A histidine sits on one helix of our target, a UPF0033 domain-containing protein from Azospirillum, offering a ring that can both pack and hydrogen-bond. We are going to compare mutants of a nanobody modelled against the surface around it. Every structure and every change in binding here comes from computation, and none from a laboratory measurement.

The target: MEKRTRTGYSHMSPMGFPLNQCGAGAVPARELDVKGLHCPLPILRTRALLNGMESGEELVVHATDPASVIDFKHFCNTTDNALLSHETRPDEVHHTVFVYRIRRGG

The starting nanobody: EVQLVESGGGVVQPGGSLRLSCAASGFVSSKDVLYWYRQAAGIERELIATISDKGETYYVDSVKGRFTISRDNSENTMYLQMNSLRAEDTGLYYCARLSGLRGFRLYWGQGTLVTVSS

Co-folded model of the target and the binder:
């Protein structure tokens, strides 16, 4: 019986512990940094990344363009991807960061 | 095929007003999100206004209070009312439409030129 199932997952997540890909339900969300980018780039980059993800996986997107709110709502309302939450956070460089958490549909 | 055609551009004095129109042909939907972008010479195209399928609007700070985006779904047309125009508003104005019901795709117009000059 092979005992390598546990060890194989660590090579698929070279960054620290946020991407511990052992298949457990506590898999950290993937991150996408689109701060400083302007519409339509934040949502287009998000769609491209989501297309390569598995159903049920979560993506956290960091944006600074306030126009992105309408785009993210529209994207999630018109596709199978769920907008789980969105919030704003203060930021010294950008003043406001919009943080979207999306679950890959489909 | 979806085609977007802008009109209403021209030369106008500072402080003046101009109304842009964008007519869509082909299959479009009241669920689409509509946009106005502009591009000044030597600068990347920038979003200036958005209107959602539910009428929620967004404006960049440089045009807020002066520009108004609107839509007429019965005519498949969107508008940009531009008031209190300034020299820095000079540029090529594009409409865009984000399809929701026929895949997630962005369609662009060809642009209409606005020149604010004394």
């Amino acid at each position: 019986m092979e005992k390598r199932t546990r060890t194989g997952y660590s090579h698929m997540s070279p960054m620290g512990f946020p991407l511990n890909q052992c298949g457990a339900g506590a898999v950290p969300a993937r991150e996408l940094d689109v701060k400083g980018l302007h519409c339509p780039l934040p949502i287009l980059r998000t769609r491209a990344l989501l297309n390569g993800m598995e159903s049920g996986e979560e993506l956290v997107v960091h944006a600074t363009d306030p126009a992105s709110v309408i785009d993210f709502k529209h994207f999630c309302n018109t596709t199978d991807n769920a907008l789980l939450s969105h919030e704003t956070r203060p930021d010294e460089v950008h003043h406001t960061v919009f943080v979207y958490r999306i679950r890959r549909g489909g | 095929e979806v085609q977007l055609v802008e009109s209403g551009g021209g030369v106008v004095q500072p402080g003046g007003s101009l109304r842009l129109s964008c007519a869509a042909s082909g299959f479009v939907s009241s669920k689409d999100v509509l946009y106005w972008y502009r591009q000044a010479a030597g600068i990347e195209r920038e979003l200036i206004a958005t209107i959602s399928d539910k009428g929620e609007t967004y404006y960049v700070d440089s045009v807020k209070g002066r520009f108004t985006i609107s839509r007429d779904n019965s005519e498949n047309t969107m508008y940009l009312q531009m008031n209190s125009l300034r020299a820095e508003d000079t540029g090529l104005y594009y409409c865009a439409r984000l399809s929701g019901l026929r895949g997630f795709r962005l369609y662009w117009g060809q642009g209409t030129l606005v020149t604010v000059s004394s």

Numbering runs sequentially along each chain, with no antibody scheme. Our histidine is the target's His74, initially touched by the binder's Val33 and Leu98. The binder's CDR2 lies against target residues from Pro66 to Lys73, its framework meets the loop at Cys39, and its CDR3 reaches Arg47. Each mutant is made from the best design so far, the incumbent.

## Mutant 1: Ala56

We begin in CDR2 with glutamate 56 to alanine. The glutamate rests on the target's Ile70 and forms a salt bridge with Lys73. This mutant ranks far worse. It cannot be placed reliably on the target, plausibly because alanine offers neither charge nor reach.

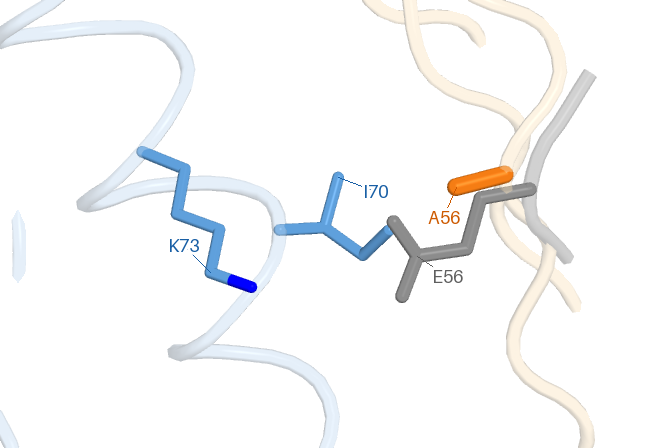
Glutamate 56 to alanine beside the target's Ile70 and Lys73, with the old side chain gray, the new one orange and target residues blue. Here and below, any dashes link polar atoms that lie close in one sampled model; the text goes by what most predictions agree on, which may be fewer bonds.

## Mutant 2: Asp56

At the same salt bridge, we change glutamate 56 to aspartate. Computed binding goes down. Aspartate only grazes the target's Ile70 and no longer pairs with Lys73, so the charge seems to need glutamate's extra length.

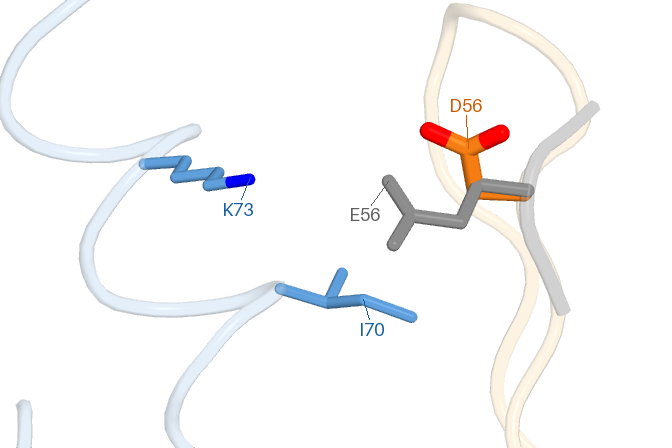
Glutamate 56 to aspartate, with the target's Ile70 and Lys73.

## Mutant 3: Leu104

Over in CDR3, we take phenylalanine 104 to leucine, replacing a ring that lies against the target's Ile43, Arg47 and Phe75. The mutation is computed to be unfavorable. Leucine keeps those partners and adds Leu44, while the binder's Val33 leaves the target's Ile70 and its Leu98 leaves His74. A branched chain may fit here less well than a flat ring.

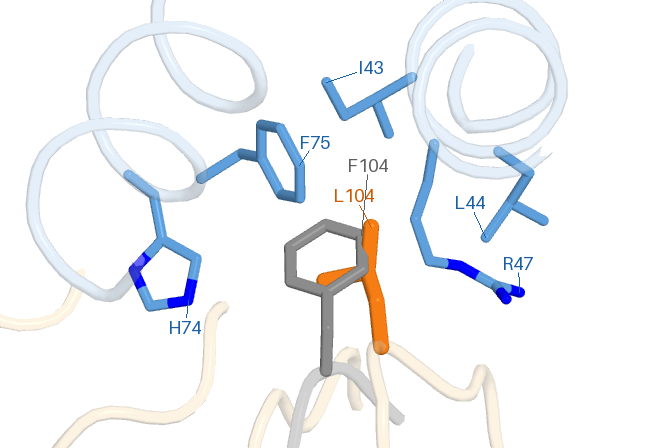
Phenylalanine 104 to leucine, among the target's Ile43, Leu44, Arg47 and Phe75.

## Mutant 4: Trp104

Starting from the same ring and contacts, we change phenylalanine 104 to tryptophan. It ranks better and becomes the incumbent. Tryptophan keeps the target's Arg47 and Phe75, trading Ile43 for His74 and Thr79, and its broader face probably covers this patch more fully. The binder's Val33 and Leu98 lose the same contacts as with leucine, so those losses alone cannot explain either result.

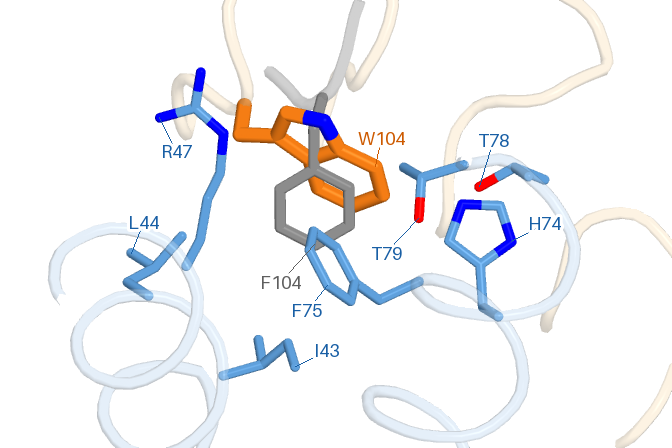
Phenylalanine 104 to tryptophan, among the target's Arg47, His74, Phe75 and Thr79.

## Mutant 5: Glu104

Now consider tryptophan 104 to glutamate, where the ring spans the target's Arg47, His74, Phe75 and Thr79. This is predicted to impair binding. Only the Arg47 contact survives, and an opposite charge apparently cannot replace the aromatic surface.

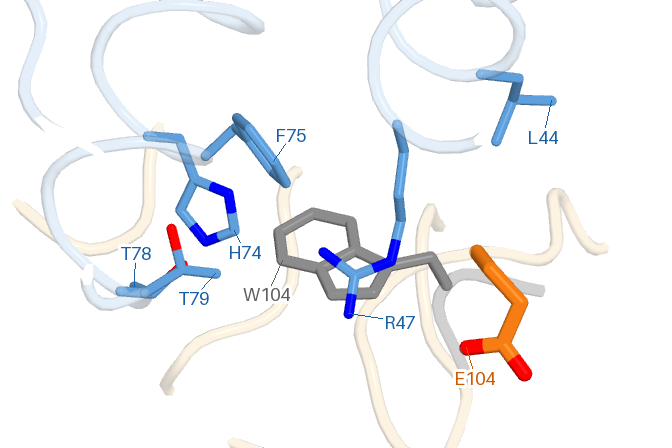
Tryptophan 104 to glutamate, with the target's Arg47, His74, Phe75 and Thr79.

## Mutant 6: Arg58

In CDR2, we mutate tyrosine 58 to arginine. In the incumbent, the tyrosine covers the target's Pro66, Ala67 and Ile70. Computed binding drops sharply. No dependable pose emerges, perhaps because this nonpolar patch is a poor home for a charge.

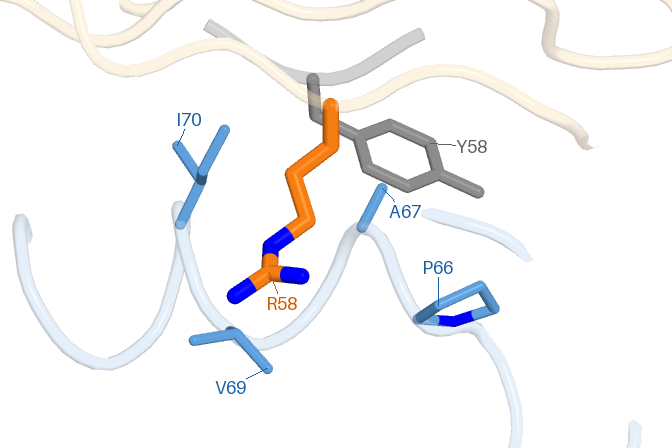
Tyrosine 58 to arginine, near the target's Pro66, Ala67 and Ile70.

## Mutant 7: Ser53

Next comes aspartate 53 to serine. This CDR2 aspartate both packs against the target's His74 and hydrogen-bonds to it. The mutation is predicted to destabilize the complex severely. Serine holds no lasting contact and is probably too short to lean on the ring.

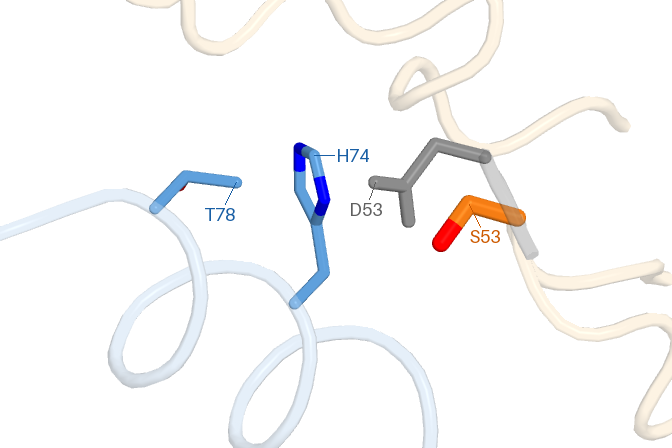
Aspartate 53 to serine, beside the target's His74 and Thr78.

## Mutant 8: Gln103

What about glycine 103 to glutamine? This CDR3 glycine just brushes the target's Arg47. The mutant ranks far worse. Glutamine brushes Arg47 too, so the contacts offer no explanation.

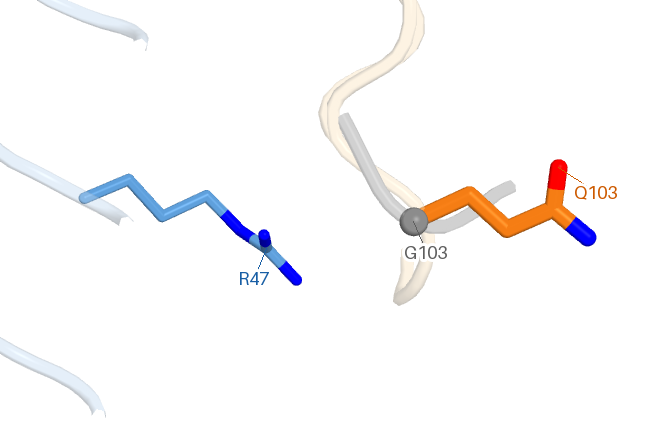
Glycine 103 to glutamine, beside the target's Arg47.

## Mutant 9: Tyr103

At that same light contact, we try glycine 103 to tyrosine. It is computed to be strongly unfavorable. Tyrosine hardly meets the target's Arg47, and the binder's Trp104 loses the target's Thr79. Perhaps the loop needs a backbone shape that glycine adopts most easily.

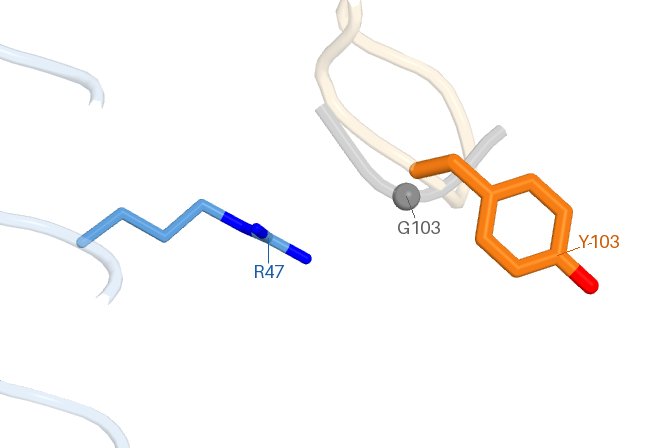
Glycine 103 to tyrosine, beside the target's Arg47.

## Mutant 10: Thr104

We return to the ring over the target's Arg47, His74, Phe75 and Thr79, changing tryptophan 104 to threonine. This ranks worse. Threonine meets Arg47 and Ala48 in a shifted pose, where the binder's Leu98 and Ser99 also engage Arg47 and its Tyr37 packs against the target's Cys39. Those gains seem not to repay the missing ring.

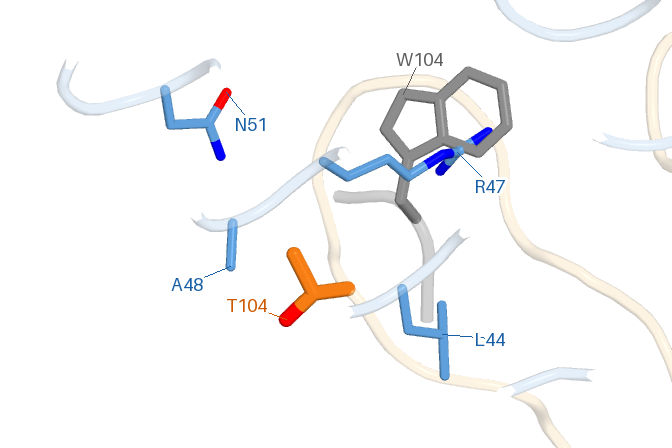
Tryptophan 104 to threonine, with the old binder overlaid on the new pose, near the target's Leu44, Arg47, Ala48 and Asn51.

## Mutant 11: Arg50

Threonine 50 to arginine alters a CDR2 residue seated against the target's Ile70. It is predicted to impair binding greatly. The pose becomes uncertain, and a reasonable guess is that a long, charged chain has no room here.

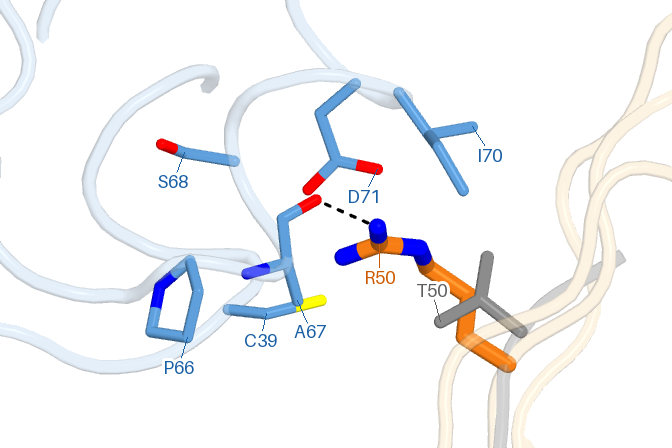
Threonine 50 to arginine, near the target's Cys39, Ala67, Ile70 and Asp71.

## Mutant 12: Trp103

Back at the edge of the target's Arg47, we take glycine 103 to tryptophan. Computed binding falls steeply. The contact stays marginal, and similar results from three different side chains suggest that the loop depends on glycine itself.

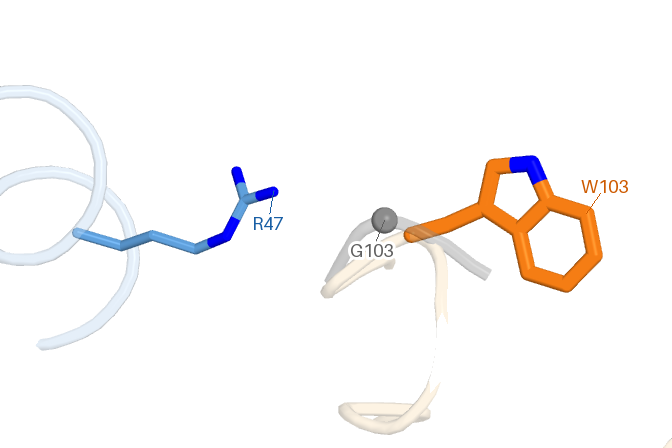
Glycine 103 to tryptophan, beside the target's Arg47.

## Mutant 13: Asn53

Aspartate 53 to asparagine revisits the side chain that packs and hydrogen-bonds at the target's His74. The ranking is about the same, and the incumbent stays. Asparagine keeps the packing without the hydrogen bond, which suggests that size and shape matter more here than charge.

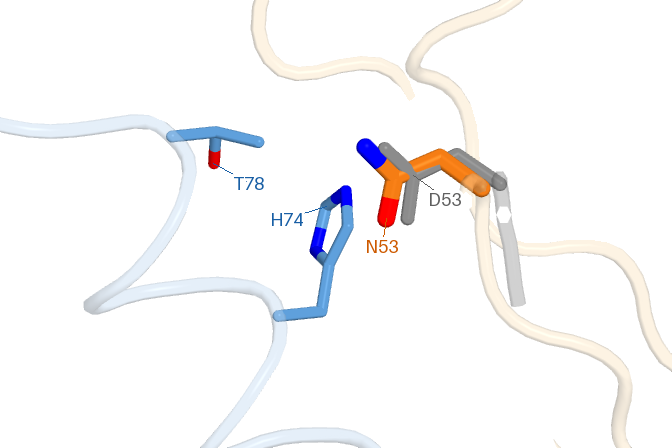
Aspartate 53 to asparagine, beside the target's His74 and Thr78.

## Mutant 14: Ile100

Now we change glycine 100 to isoleucine, at a CDR3 position with no consistent target contact. This is predicted to improve binding, and we carry it forward alongside Trp104. Isoleucine only skims the target's His74, while the binder's Tyr35 and Leu47 come away from the target's Cys39. These contacts do not account for the gain.

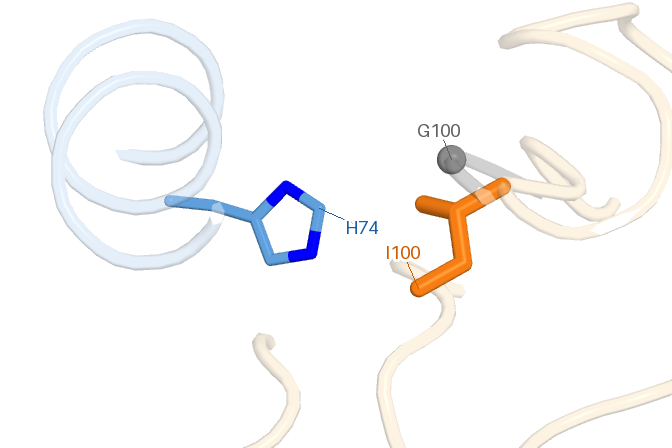
Glycine 100 to isoleucine, near the target's His74.

## Mutant 15: Thr54

Lysine 54 to threonine replaces a CDR2 residue that grazes the target's Asn77. Computed binding is essentially unchanged, so we keep the lysine. Threonine makes no persistent contact, and the position looks peripheral.

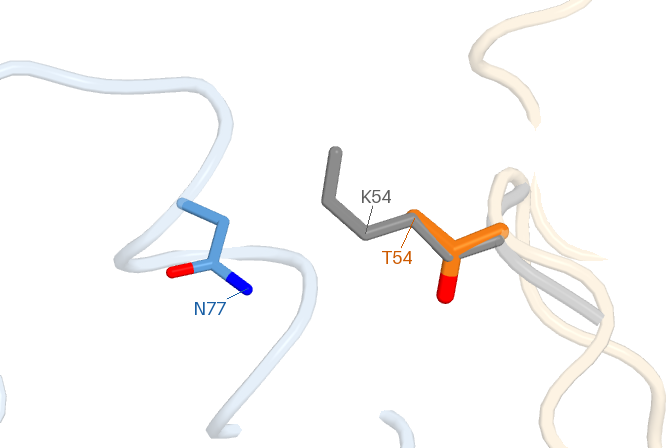
Lysine 54 to threonine, near the target's Asn77.

## Mutant 16: Leu33

In CDR1, we mutate valine 33 to leucine, where the valine leans on the target's His74. The mutation is predicted to stabilize the complex and joins the incumbent. Leucine reaches Asp71 as well as His74. The binder's Tyr35 and Leu47 regain the target's Cys39, and its Ile100 settles against the target's Thr78. The longer chain may fill a gap and help seat the whole face.

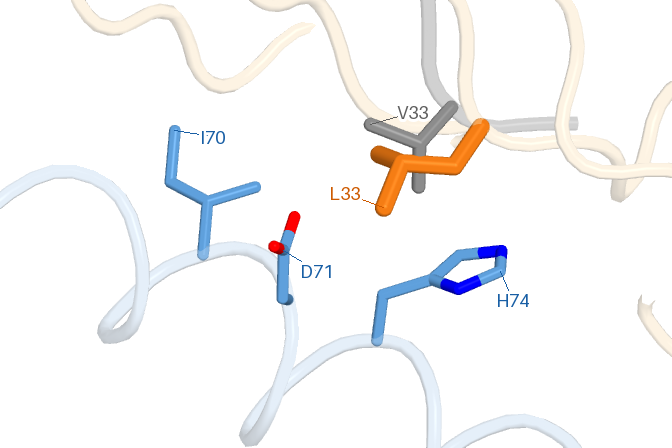
Valine 33 to leucine, with the target's Ile70, Asp71 and His74.

## Mutant 17: Gln57

Threonine 57 to glutamine changes a CDR2 residue in glancing contact with the target's Ile70. It ranks about level and is not kept. Glutamine touches just as lightly, and the binder's Trp104 loses its packing with the target's His74 and Thr78 at no evident cost.

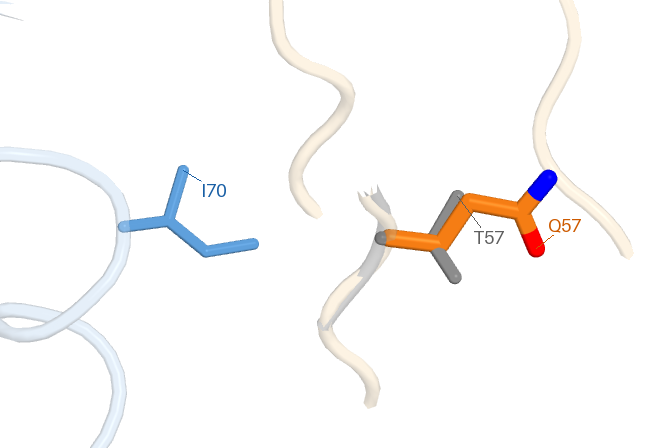
Threonine 57 to glutamine, near the target's Ile70.

## Mutant 18: Met58

Tyrosine 58 to methionine replaces the ring over the target's Pro66, Ala67 and Ile70. This is computed to be unfavorable. Methionine keeps only Pro66 and Ala67, while the binder's Tyr35, Glu56 and Trp104 lose packing with the target's Cys39, Ile70 and Thr78, respectively. A flexible chain probably supports this patch less well than a ring.

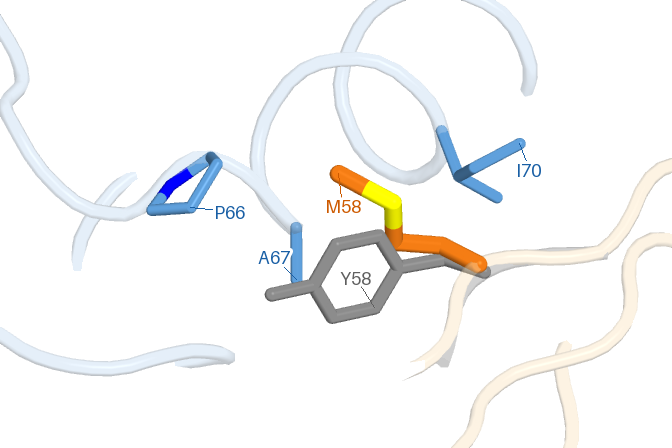
Tyrosine 58 to methionine, with the target's Pro66, Ala67 and Ile70.

## What the predictions favor

The best design overall carries Leu33, Ile100 and Trp104. It ranks far better than the start, and its interface is predicted with confidence.

Its sequence: EVQLVESGGGVVQPGGSLRLSCAASGFVSSKDLLYWYRQAAGIERELIATISDKGETYYVDSVKGRFTISRDNSENTMYLQMNSLRAEDTGLYYCARLSILRGWRLYWGQGTLVTVSS

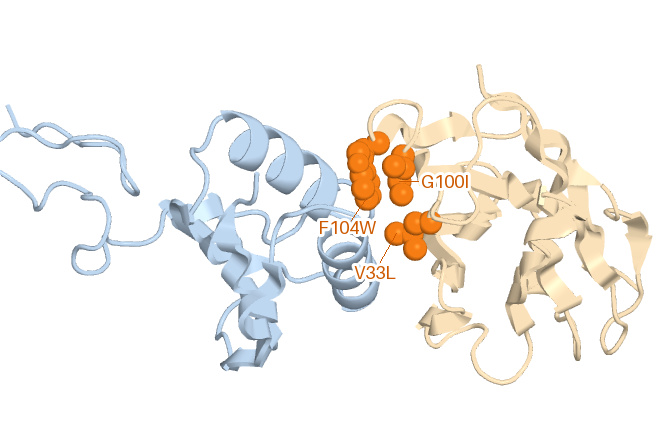
The whole final complex, with the target pale blue, the binder pale orange and side chains that differ from the start as orange spheres.

So what does this target want? The predictions favor surrounding its His74 with packing: leucine at binder position 33, aspartate or asparagine at 53, and a broad aromatic at 104 that also reaches the target's Arg47 and Phe75. Isoleucine at 100 ends up against the target's Thr78.

Around the target's Ile70, they favor the binder's compact Thr50, its aromatic Tyr58, and a glutamate at 56, long enough to reach the target's Lys73. The binder's Tyr35, Tyr37, Leu47 and Leu106 meet the target's Cys39 and Pro40 loop, though no mutant tests them. Binder positions 54 and 57 each tolerate the one mutation tried.

By the same predictions, a binder should avoid shortening 53 or 56, placing arginine at 50 or 58, or giving up the rings at 58 and 104. And it should keep glycine at 103, whose backbone hydrogen-bonds to the target's Arg47 in the final model.